User: A serine on a beta strand, among small polar and aliphatic side chains, marks this site on the lipid/polyisoprenoid-binding YceI-like domain-containing protein from Flavobacterium.

The target is: MGKKVVIALTVQANSLYTMNNPSPADINAKCSLSDDNSGRSANGTLEDFKSNVYINQDVKWIGLTTDAGFSVSIDSIVYEPNFSDVNFFDSSTIKGTGGRSGNSTAKVKDDSNLLKKIDKYSIYFSIYANANNFKSFQIDPKLAANP

The starting minibinder, 90 residues long, is: KSFEEKIKEAVKLLKERAPQFSREDVEDILARLYLLVKGAQKLGVPVSKLDRLLLERAAVIAPGHSEEDLEEIAEEVKEIAKEILAEENQ

This is the structural model for those sequences.
Amino acid sequence: MGKKVVIALTVQANSLYTMNNPSPADINAKCSLSDDNSGRSANGTLEDFKSNVYINQDVKWIGLTTDAGFSVSIDSIVYEPNFSDVNFFDSSTIKGTGGRSGNSTAKVKDDSNLLKKIDKYSIYFSIYANANNFKSFQIDPKLAANP
Amino acid sequence: KSFEEKIKEAVKLLKERAPQFSREDVEDILARLYLLVKGAQKLGVPVSKLDRLLLERAAVIAPGHSEEDLEEIAEEVKEIAKEILAEENQ
Repeated sequence: MGKKVVIALTVQANSLYTMNNPSPADINAKCSLSDDNSGRSANGTLEDFKSNVYINQDVKWIGLTTDAGFSVSIDSIVYEPNFSDVNFFDSSTIKGTGGRSGNSTAKVKDDSNLLKKIDKYSIYFSIYANANNFKSFQIDPKLAANP
Repeated sequence: KSFEEKIKEAVKLLKERAPQFSREDVEDILARLYLLVKGAQKLGVPVSKLDRLLLERAAVIAPGHSEEDLEEIAEEVKEIAKEILAEENQ
């Protein structure tokens, strides 16, 4: 039986926000991905993080931080056709709700051909130090679809 | 016990202690706080440093509550999150 899955990006926001031109390795060191299901990273990297999601069920992406005073918004979820088997969603870009607490939500297509396939995608997110000062970043994890 | 079963039990406990929350509100609070604790552990951030963030998050979800009520809710959710995360050490 399928269910909604919440995927959370947790950021050491103060540390990452204050870096000058952080590398992908710097971003990996300051961020973690988790979900409320069975998602994991085989190699401990954000790129290898894979959430198990369900056909015809919602997926929600939220941004969290370990640092008071900062916030992390999910700005968009973008399908990456290179290295993906298929797009699990009806759009190649899923916009967040906006603002410093923005989230993204989309429903996995009701399509059994998604089973055993991989969707590689980008999470675009921003760290807000206050309402008017933010920096934006990108990471590229994966989804797998289940009945 | 599965994660879903523990969440259902936690929702029941929290509704008994904070009946003004809808079931959906409690589930959202628990999911966000569970995921924050889980994410912080992956980053090596001690759970004890998350108390203020838990309170701030509860205040966003449940406006109109007194600061004392929110502190009680945050402590209940923190204890529930610790109990749930103990299973991940299996």

How do they meet?

Model: Every structure and outcome here is a computational prediction, and none comes from an assay. The binder's second helix lies against the target's strands, with the backbone of binder G39 hydrogen bonding to that serine, S32. Helix 1 reaches target K3 and D36, and helix 3 meets the target loop bearing T66 and A68. Each design is compared with the baseline, the best design so far.

User: What comes of replacing the binder's G with R at position 39 and V with L at position 45?

Model: The design ranks far lower. In the baseline, G39 lies against target S32, and loop residue V45 touches target Q12 and T66. No reliable pose emerges afterward. Arginine may be too bulky for the glycine's place, but the two effects cannot be separated.

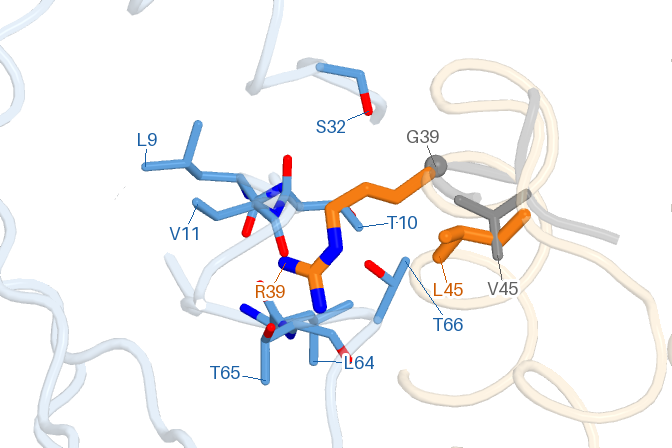
G to R at position 39 and V to L at position 45 are overlaid on the baseline pose, with old side chains gray, new ones orange and target residues, including S32 and T66, blue. In every panel, a dashed line is a polar contact in that particular model; the discussion ignores those that don't recur across predictions.

User: And K to S at position 38 with A to H at position 40?

Model: That is expected to hurt badly. On helix 2, K38 rests on target S34 and hydrogen bonds to the target's D35 backbone, while A40 grazes target T10 and T66. The new placement is uncertain; serine may be too short, or histidine too large.

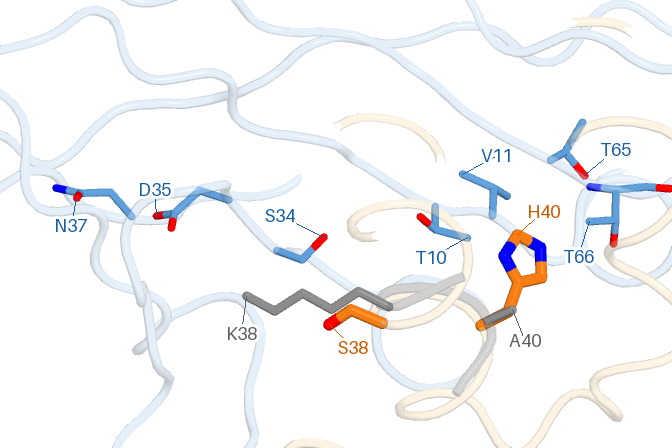
K to S at position 38 and A to H at position 40 appear with target T10, S34, D35 and T66.

User: What about R to Q at position 32 and G to T at position 39?

Model: It ranks lower. Glutamine keeps the contact with target I62 and removes a positive charge near target K60. Threonine hydrogen bonds to target T10, but the S32 bond disappears, and binder K38 and K42 lose strand contacts, suggesting a displaced helix.

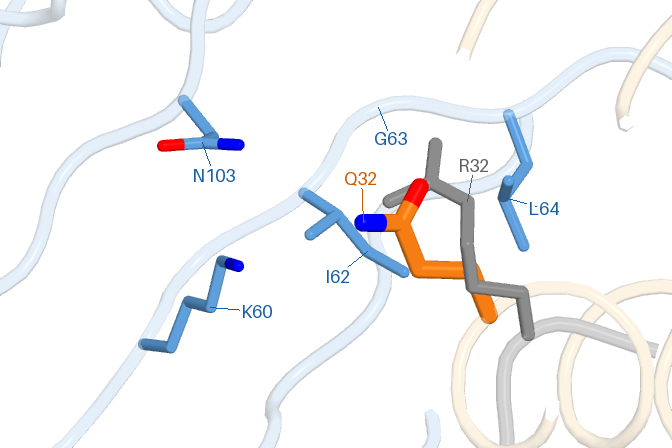
R to Q at position 32 is shown near target K60 and I62.

User: How do F to R at position 3 and L to A at position 53 fare?

Model: They are predicted to improve binding, and both enter the baseline. Arginine only brushes target D36, where phenylalanine packed. Alanine keeps target T66 but releases A68, and binder E56 now meets target A68 and hydrogen bonds to the G69 backbone. The smaller residue may let helix 3 settle against this loop.

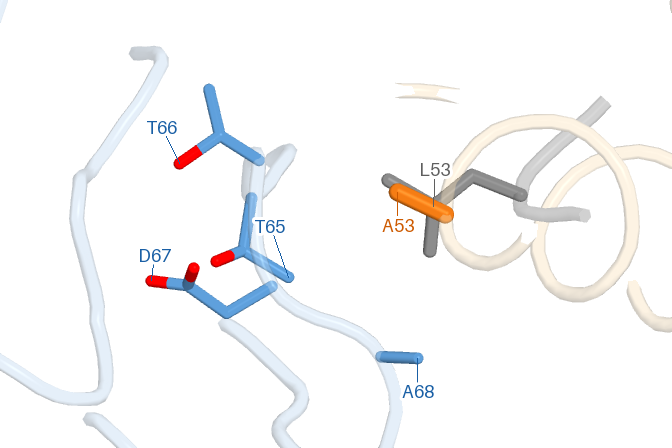
L to A at position 53 is shown beside target T66 and A68.

User: Then R to Y at position 3 with V to L at position 45?

Model: This is expected to hurt. Tyrosine packs against target D36 and binder D28 gains a salt bridge to target K60. However, position 45 loses target T66, and binder K42 and L43 lose target S34 and K30 respectively. Leucine may fit the binder's loop less well.

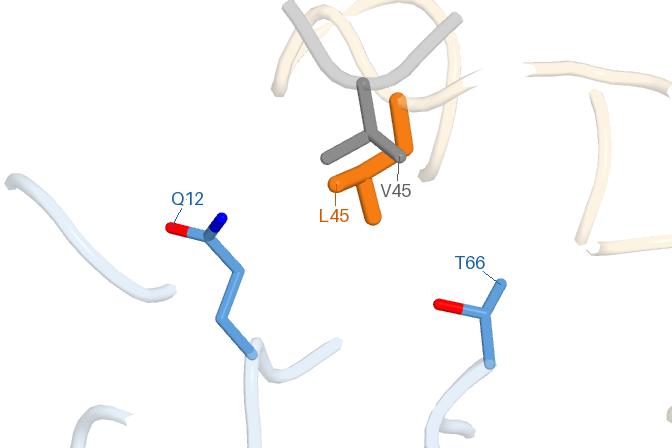
V to L at position 45 appears with target Q12 and T66.

User: What of G to D at position 39 and L to N at position 43?

Model: They are predicted to be very damaging, leaving no dependable pose. Binder L43 normally nestles among target T10, K30, C31 and S32. Asparagine probably gives up that nonpolar packing, while aspartate would bring a charge into a tight space.

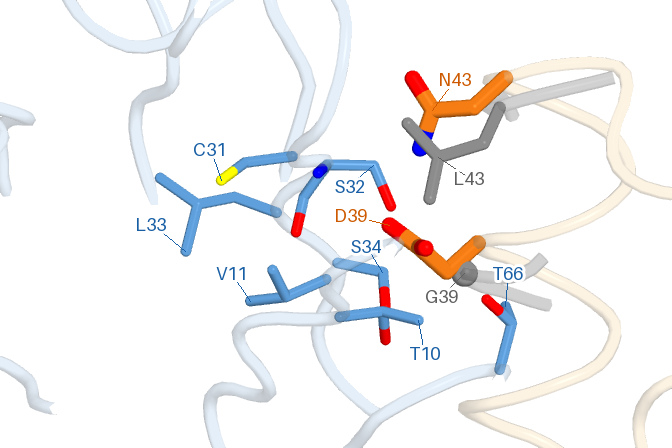
G to D at position 39 and L to N at position 43 are overlaid on the baseline pose near target T10, C31 and S32.

User: And L to T at position 36 with K to Q at position 38?

Model: The design ranks far lower. Threonine only skims target L64, which leucine packed against. Glutamine still meets target S34 but lacks lysine's hydrogen bond to the D35 backbone. Both helix 2 positions may need their original reach.

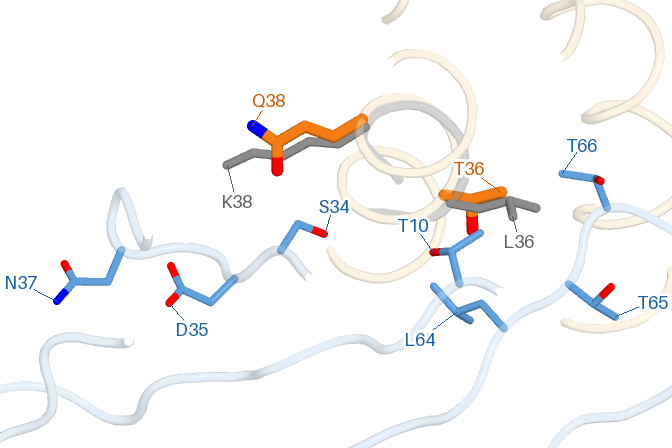
L to T at position 36 and K to Q at position 38 appear with target S34, D35 and L64.

User: What happens with E to D at position 4 and R to K at position 32?

Model: They are expected to help greatly, and both are carried forward. In the baseline, E4 has no lasting target contact; aspartate forms a salt bridge with target K3, and neighboring binder R3 packs against target D36. Lysine loses target I62 and stays near the like charge of K60, so better anchoring of helix 1 seems the likelier explanation.

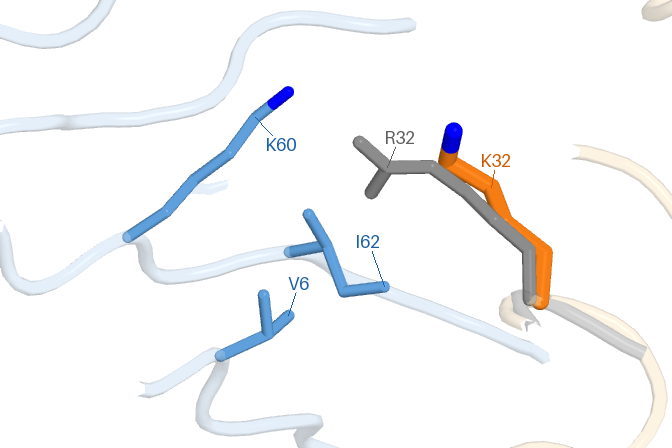
R to K at position 32 is shown with target V6, K60 and I62.

User: How about G to L at position 39 and K to L at position 42?

Model: That is predicted to impair binding severely, and no trustworthy pose results. Binder K42 lies along target S32 and S34 and hydrogen bonds to the L33 backbone. A leucine side chain cannot make that bond, and at position 39 it probably crowds the strand.

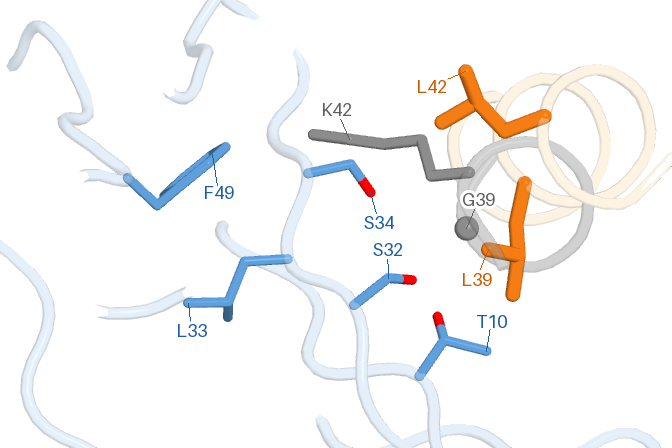
G to L at position 39 and K to L at position 42 appear with target S32, L33 and S34.

User: And A to I at position 31 with K to N at position 32?

Model: The pair is predicted to be advantageous and joins the baseline. Isoleucine reaches the nonpolar target V6, where alanine had no stable contact. Asparagine lightly touches target I62 and L64 and removes the like charge near K60. Binder Y34 also gains target D36. Added packing and reduced repulsion may both contribute.

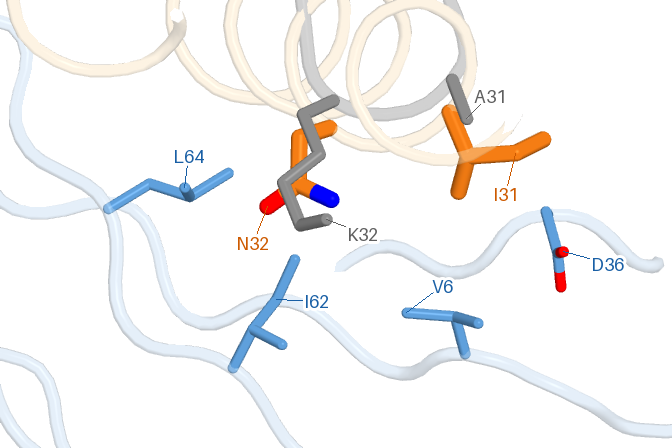
A to I at position 31 and K to N at position 32 appear with target V6, I62 and L64.

User: What about K to S at position 42 and E to M at position 56?

Model: They are predicted to be tolerated, and the baseline stays. Serine loses the bond to target L33 and hardly reaches S32. Methionine keeps target A68 and trades the G69 hydrogen bond for packing. Either those bonds matter little or the packing compensates.

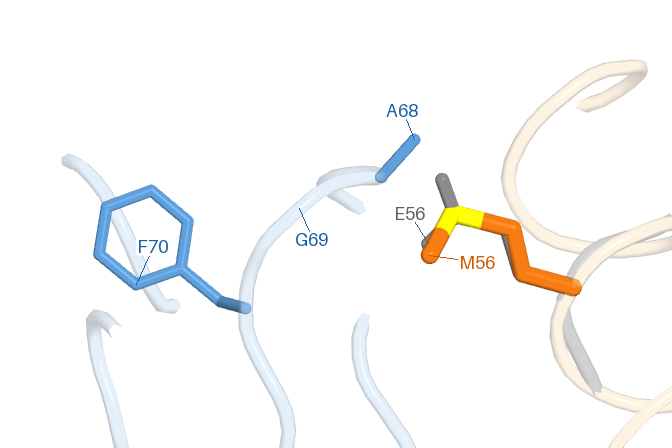
E to M at position 56 is shown beside target A68, G69 and F70.

User: Then K to H at position 49 and V to L at position 60?

Model: The design ranks about level, so neither helix 3 replacement is kept. Histidine, like lysine, only grazes target T66. Leucine meets target S101 more fully and binder R57 hydrogen bonds to the target's G63 backbone, without evident benefit.

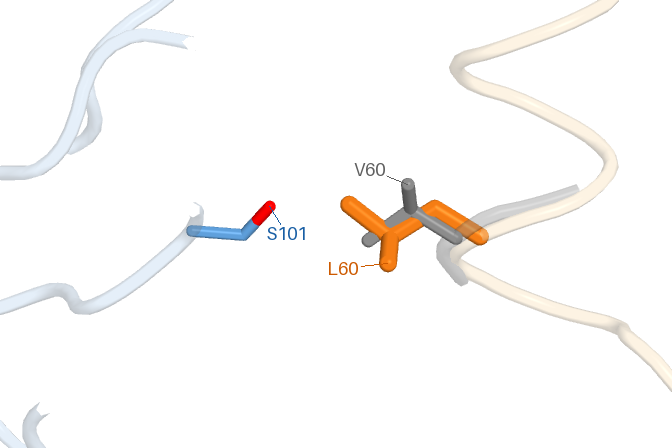
V to L at position 60 appears with target S101.

User: How do I to Y at position 31 and G to Q at position 39 compare?

Model: They rank far lower. Glutamine hydrogen bonds to target S32 and S34, yet tyrosine leaves target V6 for D36, and binder D4, Y34 and K38 all lose packing. The new bonds seem not to repay a disturbed fit.

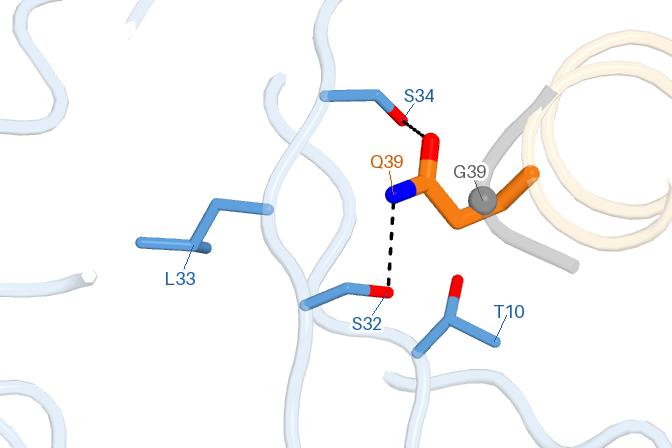
G to Q at position 39 is shown with target T10, S32 and S34.

User: What of R to V at position 3 and R to F at position 57?

Model: They are expected to hurt considerably. In this baseline, binder R3 hydrogen bonds to the backbones of target D36 and N37, despite the nearby charge of target K3, and binder R57 leans on target L64. Neither replacement holds a steady contact, perhaps for lack of arginine's long, flexible reach.

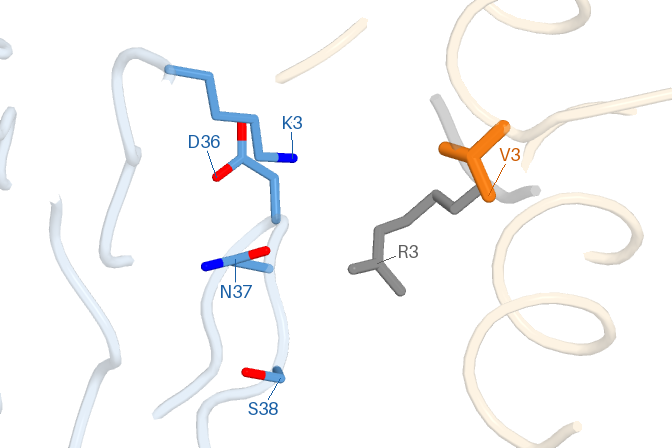
R to V at position 3 appears with target K3, D36 and N37.

User: And N to F at position 32 with K to M at position 42?

Model: They are predicted to be tolerated, leaving the baseline unchanged. Phenylalanine packs against target I62, which asparagine only brushed. Methionine stays on target S32 without the L33 hydrogen bond, again suggesting that this bond is dispensable.

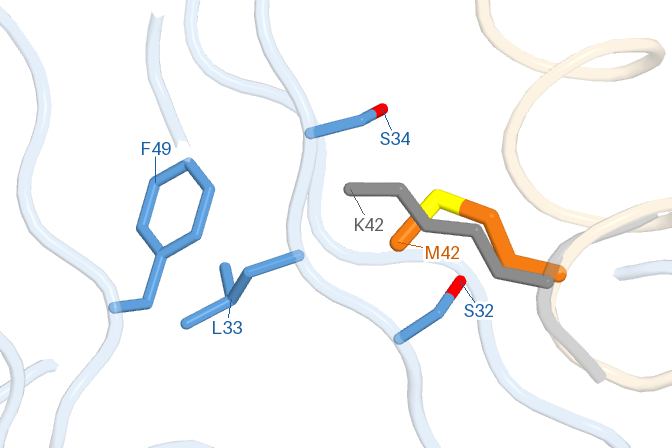
K to M at position 42 is shown near target S32, L33 and S34.

User: What about L to V at position 35 and G to L at position 39?

Model: That is predicted to be highly damaging, with no credible pose. Binder L35 spans target V6, A8, D35 and D36, which valine may be too short to cover. Leucine at position 39 could equally account for the drop.

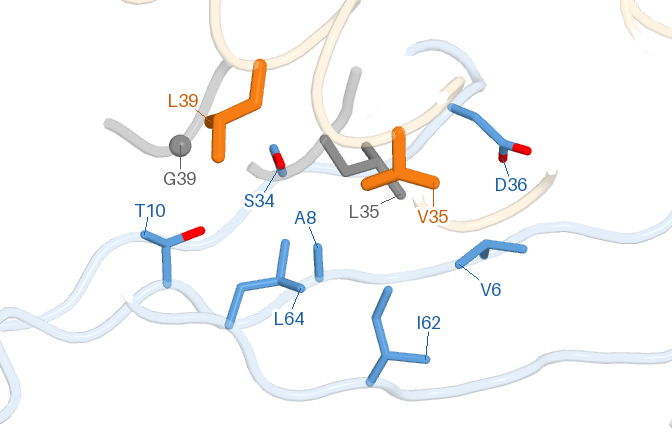
L to V at position 35 and G to L at position 39 appear with target V6, A8, T10 and D36.

User: Which design ranks highest overall?

Model: The one carrying R3, D4, I31, N32 and A53. It ranks far higher than the start, with a confidently predicted interface.

Its sequence is: KSRDEKIKEAVKLLKERAPQFSREDVEDILINLYLLVKGAQKLGVPVSKLDRALLERAAVIAPGHSEEDLEEIAEEVKEIAKEILAEENQ

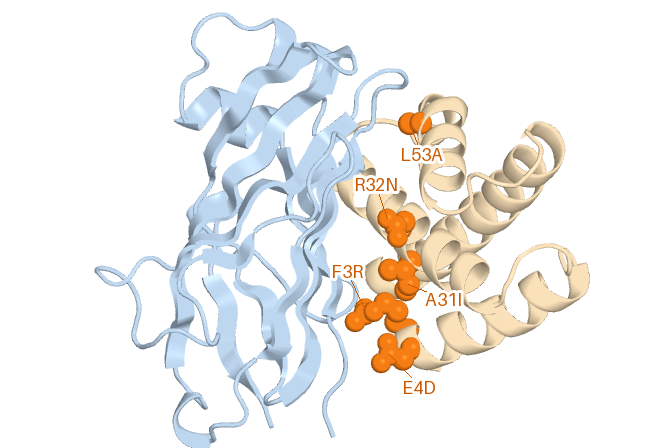
The whole complex shows the target in pale blue and the binder in pale orange, with side chains that differ from the start as orange spheres.

User: What does this target want from a binder?

Model: The predictions favor a helix lying close against the strands, with glycine at binder position 39 facing target S32. Every design replacing that glycine ranks lower, though all replacements come in pairs, so individual roles are inferred. Around it, the predictions favor leucines at 35, 36 and 43, isoleucine at 31 against target V6, lysine at 38 reaching the target's D35 backbone, and valine at 45.

At the edges, they favor arginine at 3 for the target's D36 and N37 backbones, aspartate at 4 opposite target K3, a small residue at 53 and arginine at 57. Position 32 appears to suit uncharged side chains near target K60, while 42, 49, 56 and 60 allow some variation. The predictions argue against shortening the central contact residues or adding any side chain at 39, even one that makes new hydrogen bonds.